# Side-chain swaps in an antibody Fv against a Microvirga cold-shock protein

The target is a cold-shock protein from *Microvirga*, one of a family of small nucleic-acid-binding proteins. The site spans strands with exposed aromatic residues, an acidic loop and a neighbouring helix.

Target sequence: MMTDKVKSYDEAEGFGFIQPDDAGQDVFVNAIAVERAGLSDLVAGQMASFDTFIDRRSGMIAIHDVEAA

Starting Fv: VH: QVQLVQSGAEVKKPGASVKVSCKASGYNFDEHKIHWVRQAPGQGLEWMGYILPPFVMIEYNQKFKDRVTMTRDTSTSTVYMELSSLRSEDTAVYYCARLFSLYDPEDYWGQGTLVTVSS VL: DVVMTQSPLSLPVTLGQPASISCRSSQSLLKSNGKRFLHWFQQRPGQSPRRLIYKVSDRASGVPDRFSGSGSGTDFTLKISRVEAEDVGVYYCSQSSPYTLTFGGGTKVEIK

Every structure and binding outcome here is computed, and none is measured. Binder residues carry the prefix VH or VL, numbered sequentially along each chain, and unprefixed residues belong to the target. Each variant is built on the template, the best design so far.

## 1. VH L52→Y / VH V56→D

For VH L52→Y / VH V56→D, both in CDR-H2, the prediction is essentially no change from the template. The tyrosine rests against F15 and F28, as the leucine does. The aspartate turns a marginal contact into a salt bridge with R57, but VH R72 now lies near that like charge and VH M57 leaves F28. Gains and losses may cancel.

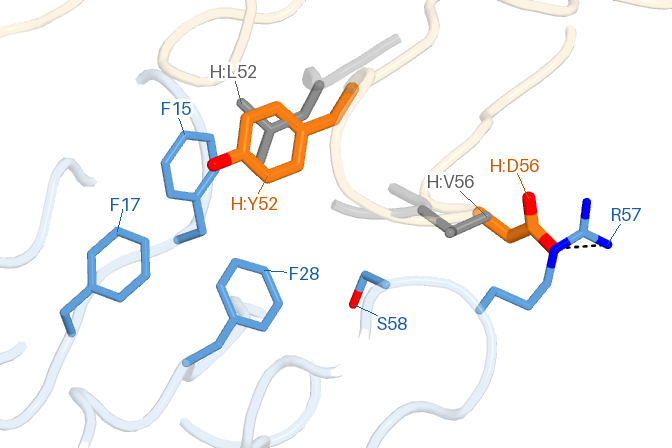
VH V56→D and VH L52→Y beside F15, F17, F28, R57 and S58, with old side chains gray, new ones orange and target residues blue. Each close-up shows one of several predicted models, with close polar atoms joined by dashes; the discussion ignores those that don't recur across predictions.

## 2. VH F100→T / VL P98→K

Relative to the template, VH F100→T / VL P98→K is predicted to weaken the association. In the template, the CDR-H3 phenylalanine covers A12 and the CDR-L3 proline sits against G14 and A31. Polar replacements may suit these small nonpolar surfaces poorly, but the variant cannot be placed reliably, so its contacts are unknown.

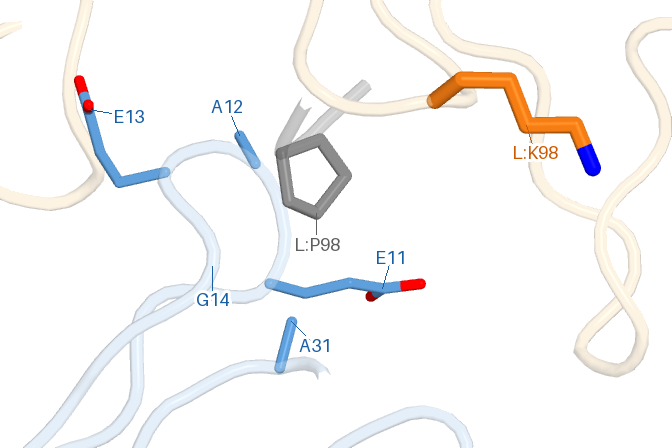
VL P98→K near A12, G14 and A31, with the variant superimposed on the template's pose.

## 3. VH P54→L / VL Y99→H

The binder with VH P54→L / VL Y99→H is expected to outbind the template, and replaces it. Where the CDR-H2 proline only grazes S58, leucine reaches the hydrophobic F17 and M60. The CDR-L3 histidine gives up tyrosine's contact with I32 but keeps the hydrogen bond to E35, while VL K31 gains a salt bridge with E11. The added hydrophobic contact is a plausible cause, though neither swap is isolated.

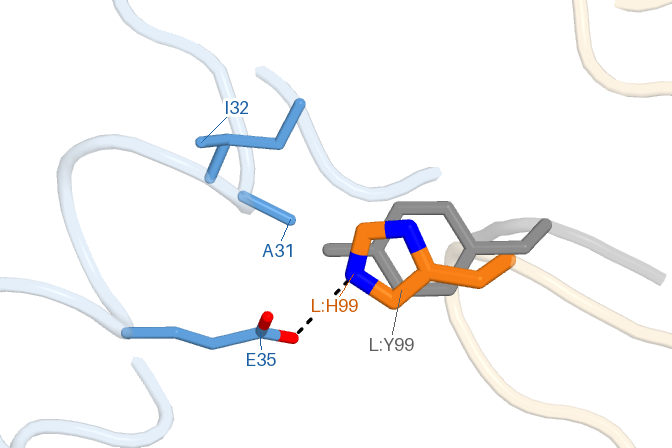
VL Y99→H beside A31, I32 and E35.

## 4. VH F55→M / VL K31→R

The modelled grip of the VH F55→M / VL K31→R variant tightens, and it becomes the template. The CDR-H2 phenylalanine leans on R57, whereas the flexible methionine settles among F28, D55, S58 and M60. In CDR-L1, arginine keeps the salt bridge to E11 and also lies against that residue. VH H32 gains a hydrogen bond to E13, and VL S32 takes over bonding to S40 from VL N33. Either swap could contribute.

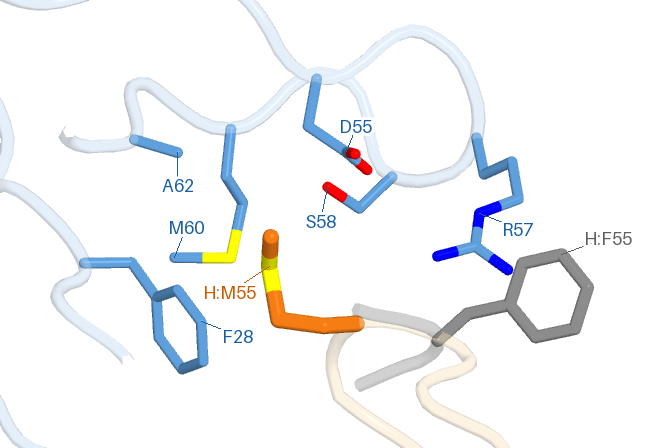
VH F55→M among F28, D55, R57, S58 and M60.

## 5. VH L99→G / VL F37→L

The VH L99→G / VL F37→L variant is predicted to bind more weakly than the template. The new CDR-L1 leucine still meets E11 and A12, while the CDR-H3 glycine loses a faint contact with E13. Despite new hydrogen bonds from VH S101, VH F100 leaves A12 and VH H32 releases E13, suggesting that the loops shift.

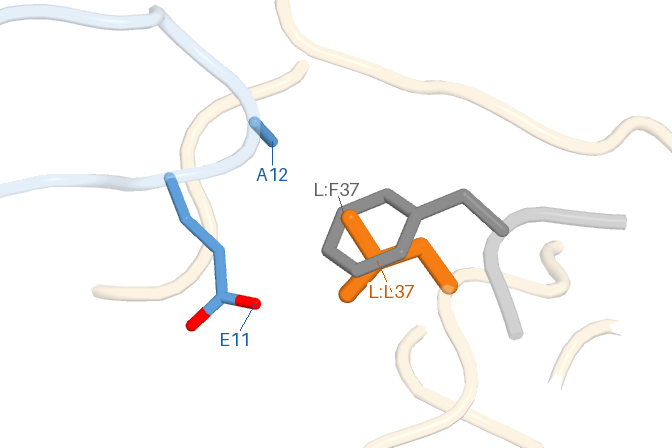
VL F37→L beside E11 and A12.

## 6. VH H32→R / VH L102→E

The computed verdict on VH H32→R / VH L102→E is improved binding, and both swaps are carried forward. In CDR-H1, arginine upgrades a hydrogen bond with E13 to a salt bridge. In CDR-H3, glutamate keeps the backbone hydrogen bond to D10 and adds a bond to the backbone of E11, but trades leucine's packing for a negative charge near both acids. The new bonds may outweigh that repulsion, and the glutamate's own value remains unclear.

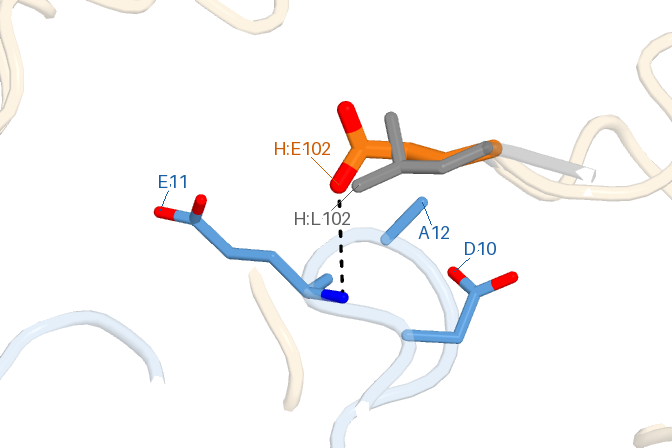
VH L102→E beside D10, E11 and A12.

## 7. VH L54→G / VL R31→L

For VH L54→G / VL R31→L, the prediction is a regression from the template. Glycine has no side chain to reach F17 and scarcely meets M60, and the uncharged leucine forfeits the salt bridge to E11. Hydrophobic contact and charge pairing disappear together, so their costs cannot be separated.

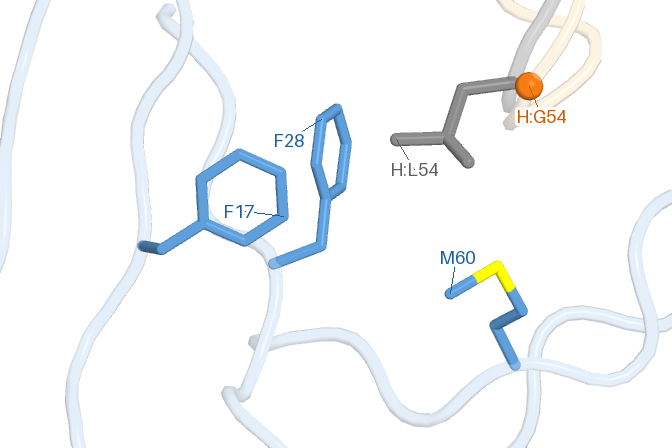
VH L54→G near F17, F28 and M60.

## 8. VH L52→I / VH L54→E

Compared with the template, VH L52→I / VH L54→E weakens the modelled association. Isoleucine, which branches nearer the backbone, keeps F15 but loses F28. Glutamate keeps M60 but loses F17, and brings a charge to a nonpolar patch. Poorer coverage of the aromatic rings is the likely explanation.

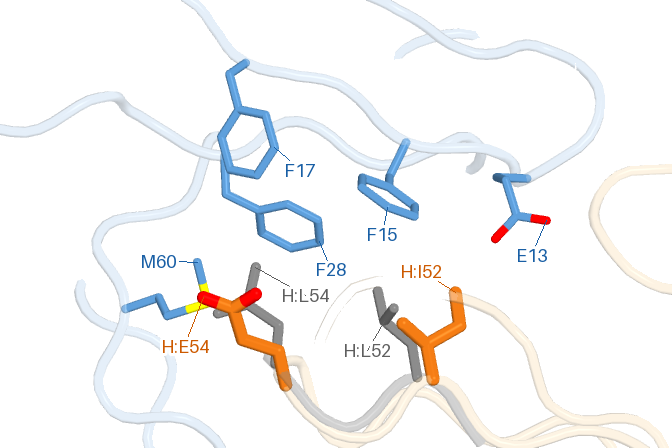
VH L54→E and VH L52→I facing F15, F17, F28 and M60.

## 9. VH L54→F / VL F37→Y

The binder with VH L54→F / VL F37→Y is expected to underperform the template. Phenylalanine retains F17 and M60 and adds F28. The tyrosine, however, keeps only A12 and loses E11, and VL N33 no longer bonds to D41. The cost may lie in CDR-L1, although the larger CDR-H2 side chain could also fit less well.

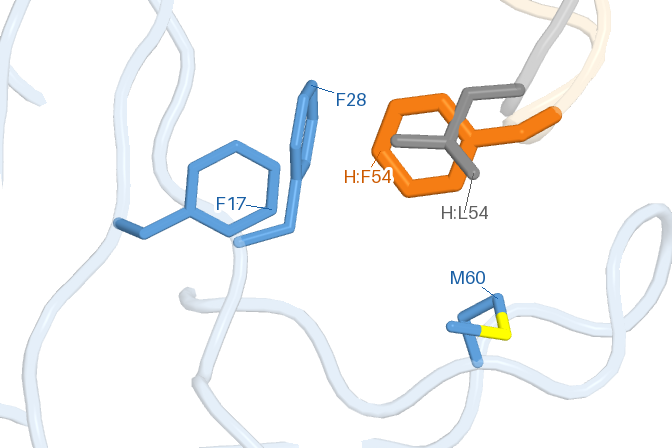
VH L54→F against F17, F28 and M60.

## 10. VL F37→L / VL P98→S

The predicted hold of the VL F37→L / VL P98→S variant loosens. Here leucine loses A12 and only brushes E11. Serine keeps A31 and forms a hydrogen bond to E35, but leaves G14, and VL H99 sits less closely against E35. The new bond apparently fails to repay the lost packing.

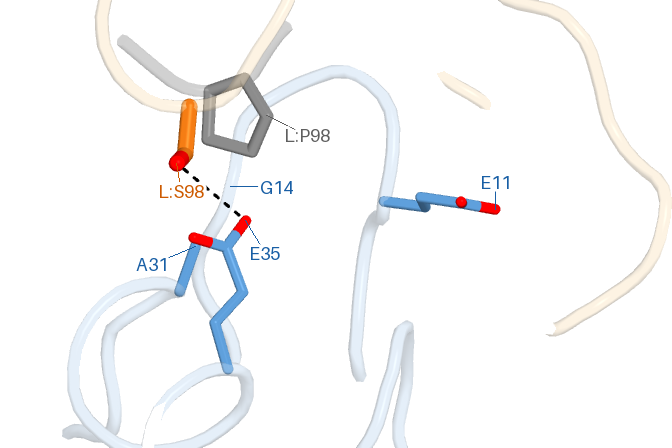
VL P98→S near G14, A31 and E35.

## 11. VH V56→A / VL R31→T

The VH V56→A / VL R31→T variant is expected to bind more weakly than the template. Alanine hardly reaches R57, which valine contacts, and threonine offers E11 a neutral hydrogen bond in place of a salt bridge. Together with variant 7, this suggests that VL position 31 benefits from a positive charge.

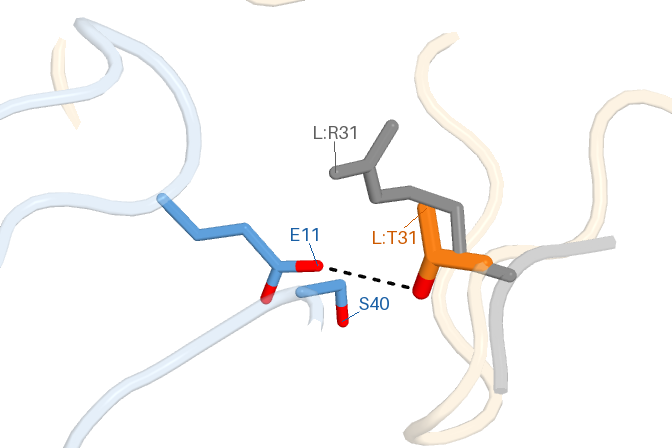
VL R31→T near E11 and S40.

## 12. VH M55→T / VH S101→H

The computed verdict on VH M55→T / VH S101→H is reduced binding. The short threonine keeps F28 but loses D55 and M60. In CDR-H3, histidine preserves serine's contacts with D10 and E13 and presses closer to D10, while VH Y103 loses its hold on Y9 and D10. Lost reach in one loop and crowding in the other may both matter.

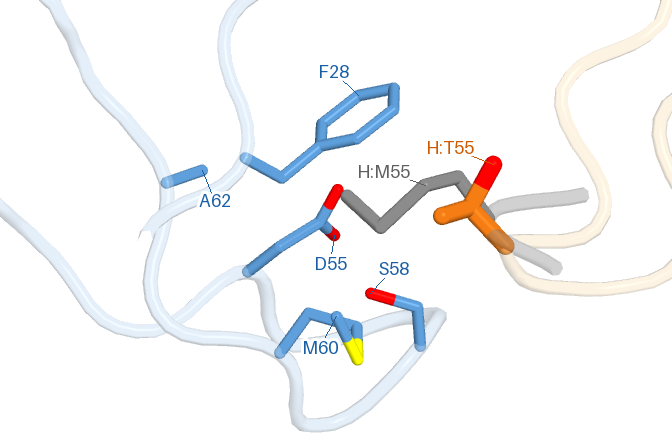
VH M55→T near F28, D55 and M60.

## 13. VH V56→Y / VL S32→V

For VH V56→Y / VL S32→V, the prediction is about level with the template, which is retained. Tyrosine lies against R57 as valine does. The new CDR-L1 valine cannot form serine's hydrogen bond and only skims G38 and S40. Both positions seem tolerant, unless the effects offset each other.

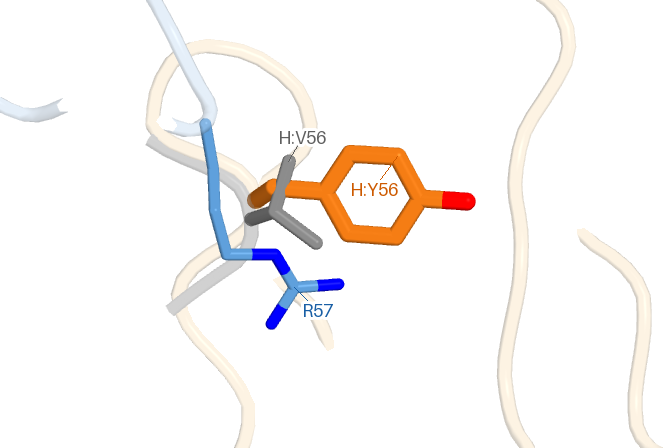
VH V56→Y beside R57.

## 14. VH L99→G / VL F37→H

Against the template, VH L99→G / VL F37→H is predicted to weaken the association. Glycine, like leucine, has little contact with E13. Histidine keeps E11 and A12 and adds a hydrogen bond to E11, but VL K35 loses its salt bridge there and VH Y103 its backbone bond to D10. Histidine may compete with the lysine, or glycine may loosen CDR-H3.

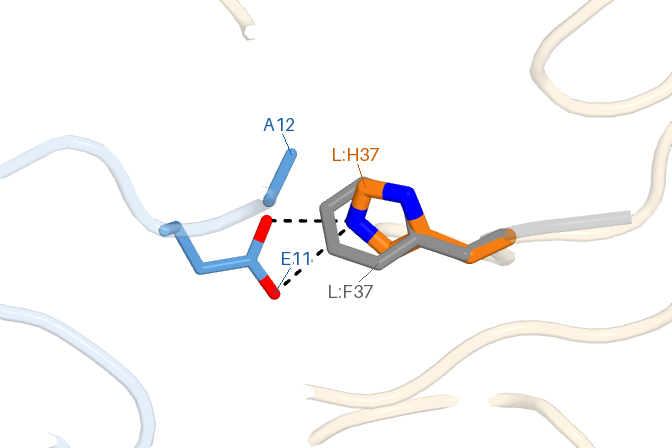
VL F37→H beside E11 and A12.

## 15. VH L99→W / VL F37→Y

The binder with VH L99→W / VL F37→Y is expected to fall short of the template. Tryptophan remains marginal to E13, and tyrosine keeps both E11 and A12, so local contacts do not explain the result. In CDR-H2, VH M55 moves from F28, D55 and M60 to R57, with VH V56 partly taking its place, which hints at an indirect effect.

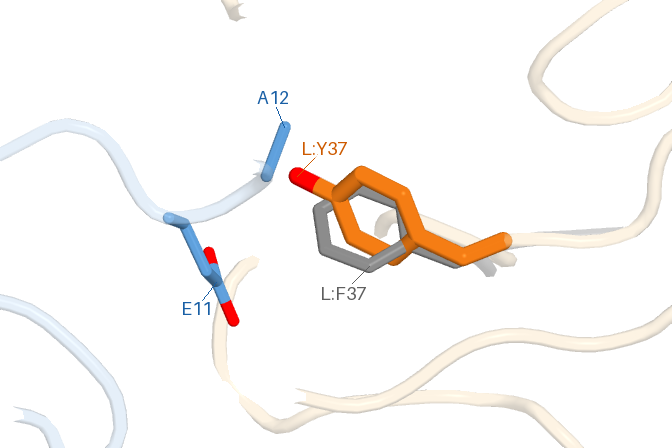
VL F37→Y beside E11 and A12.

## What the target asks of a binder

The best design is variant 6, which carries VH H32→R / VH P54→L / VH F55→M / VH L102→E / VL K31→R / VL Y99→H. Its modelled interface is confident, and it is predicted to bind far better than the starting Fv.

Final Fv: VH: QVQLVQSGAEVKKPGASVKVSCKASGYNFDERKIHWVRQAPGQGLEWMGYILPLMVMIEYNQKFKDRVTMTRDTSTSTVYMELSSLRSEDTAVYYCARLFSEYDPEDYWGQGTLVTVSS VL: DVVMTQSPLSLPVTLGQPASISCRSSQSLLRSNGKRFLHWFQQRPGQSPRRLIYKVSDRASGVPDRFSGSGSGTDFTLKISRVEAEDVGVYYCSQSSPHTLTFGGGTKVEIK

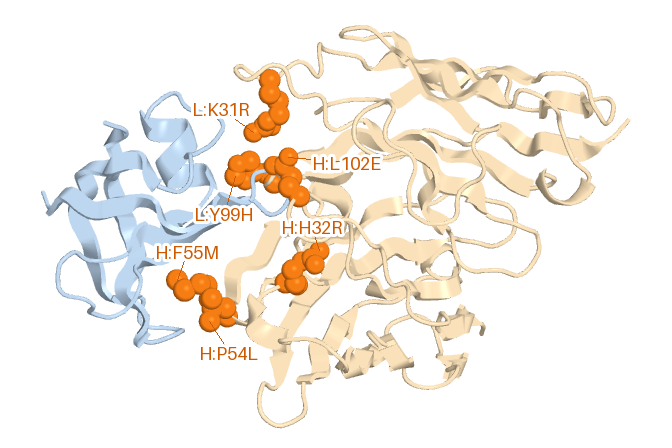
The final complex, with the target pale blue, the binder pale orange and side chains that differ from the start as orange spheres.

Because swaps come in pairs, single-position preferences are inferences. On the patch formed by F15, F17, F28 and M60, the predictions favor hydrophobic side chains with enough reach, namely VH L52, VH L54 and VH M55. At the acidic loop they favor positive charge, with VH R32 on E13 and VL R31 and VL K35 on E11.

Nonpolar VH F100 and VL F37 cover A12, and VL P98 covers G14 and A31. Hydrogen bonds complete the interface, from VH S101, VH E102 and VH Y103 to the stretch from Y9 to E11, from VH K33 to E13, and from VL H99 to E35. VH position 56 and VL position 32 appear more permissive.

The predictions discourage short or charged side chains at VH positions 54 and 55, a neutral residue at VL position 31, and extra bulk at VH position 101. Every variant that replaces VH L99, VL F37 or VL P98 also fares worse, even where it adds a hydrogen bond, so these residues are best kept.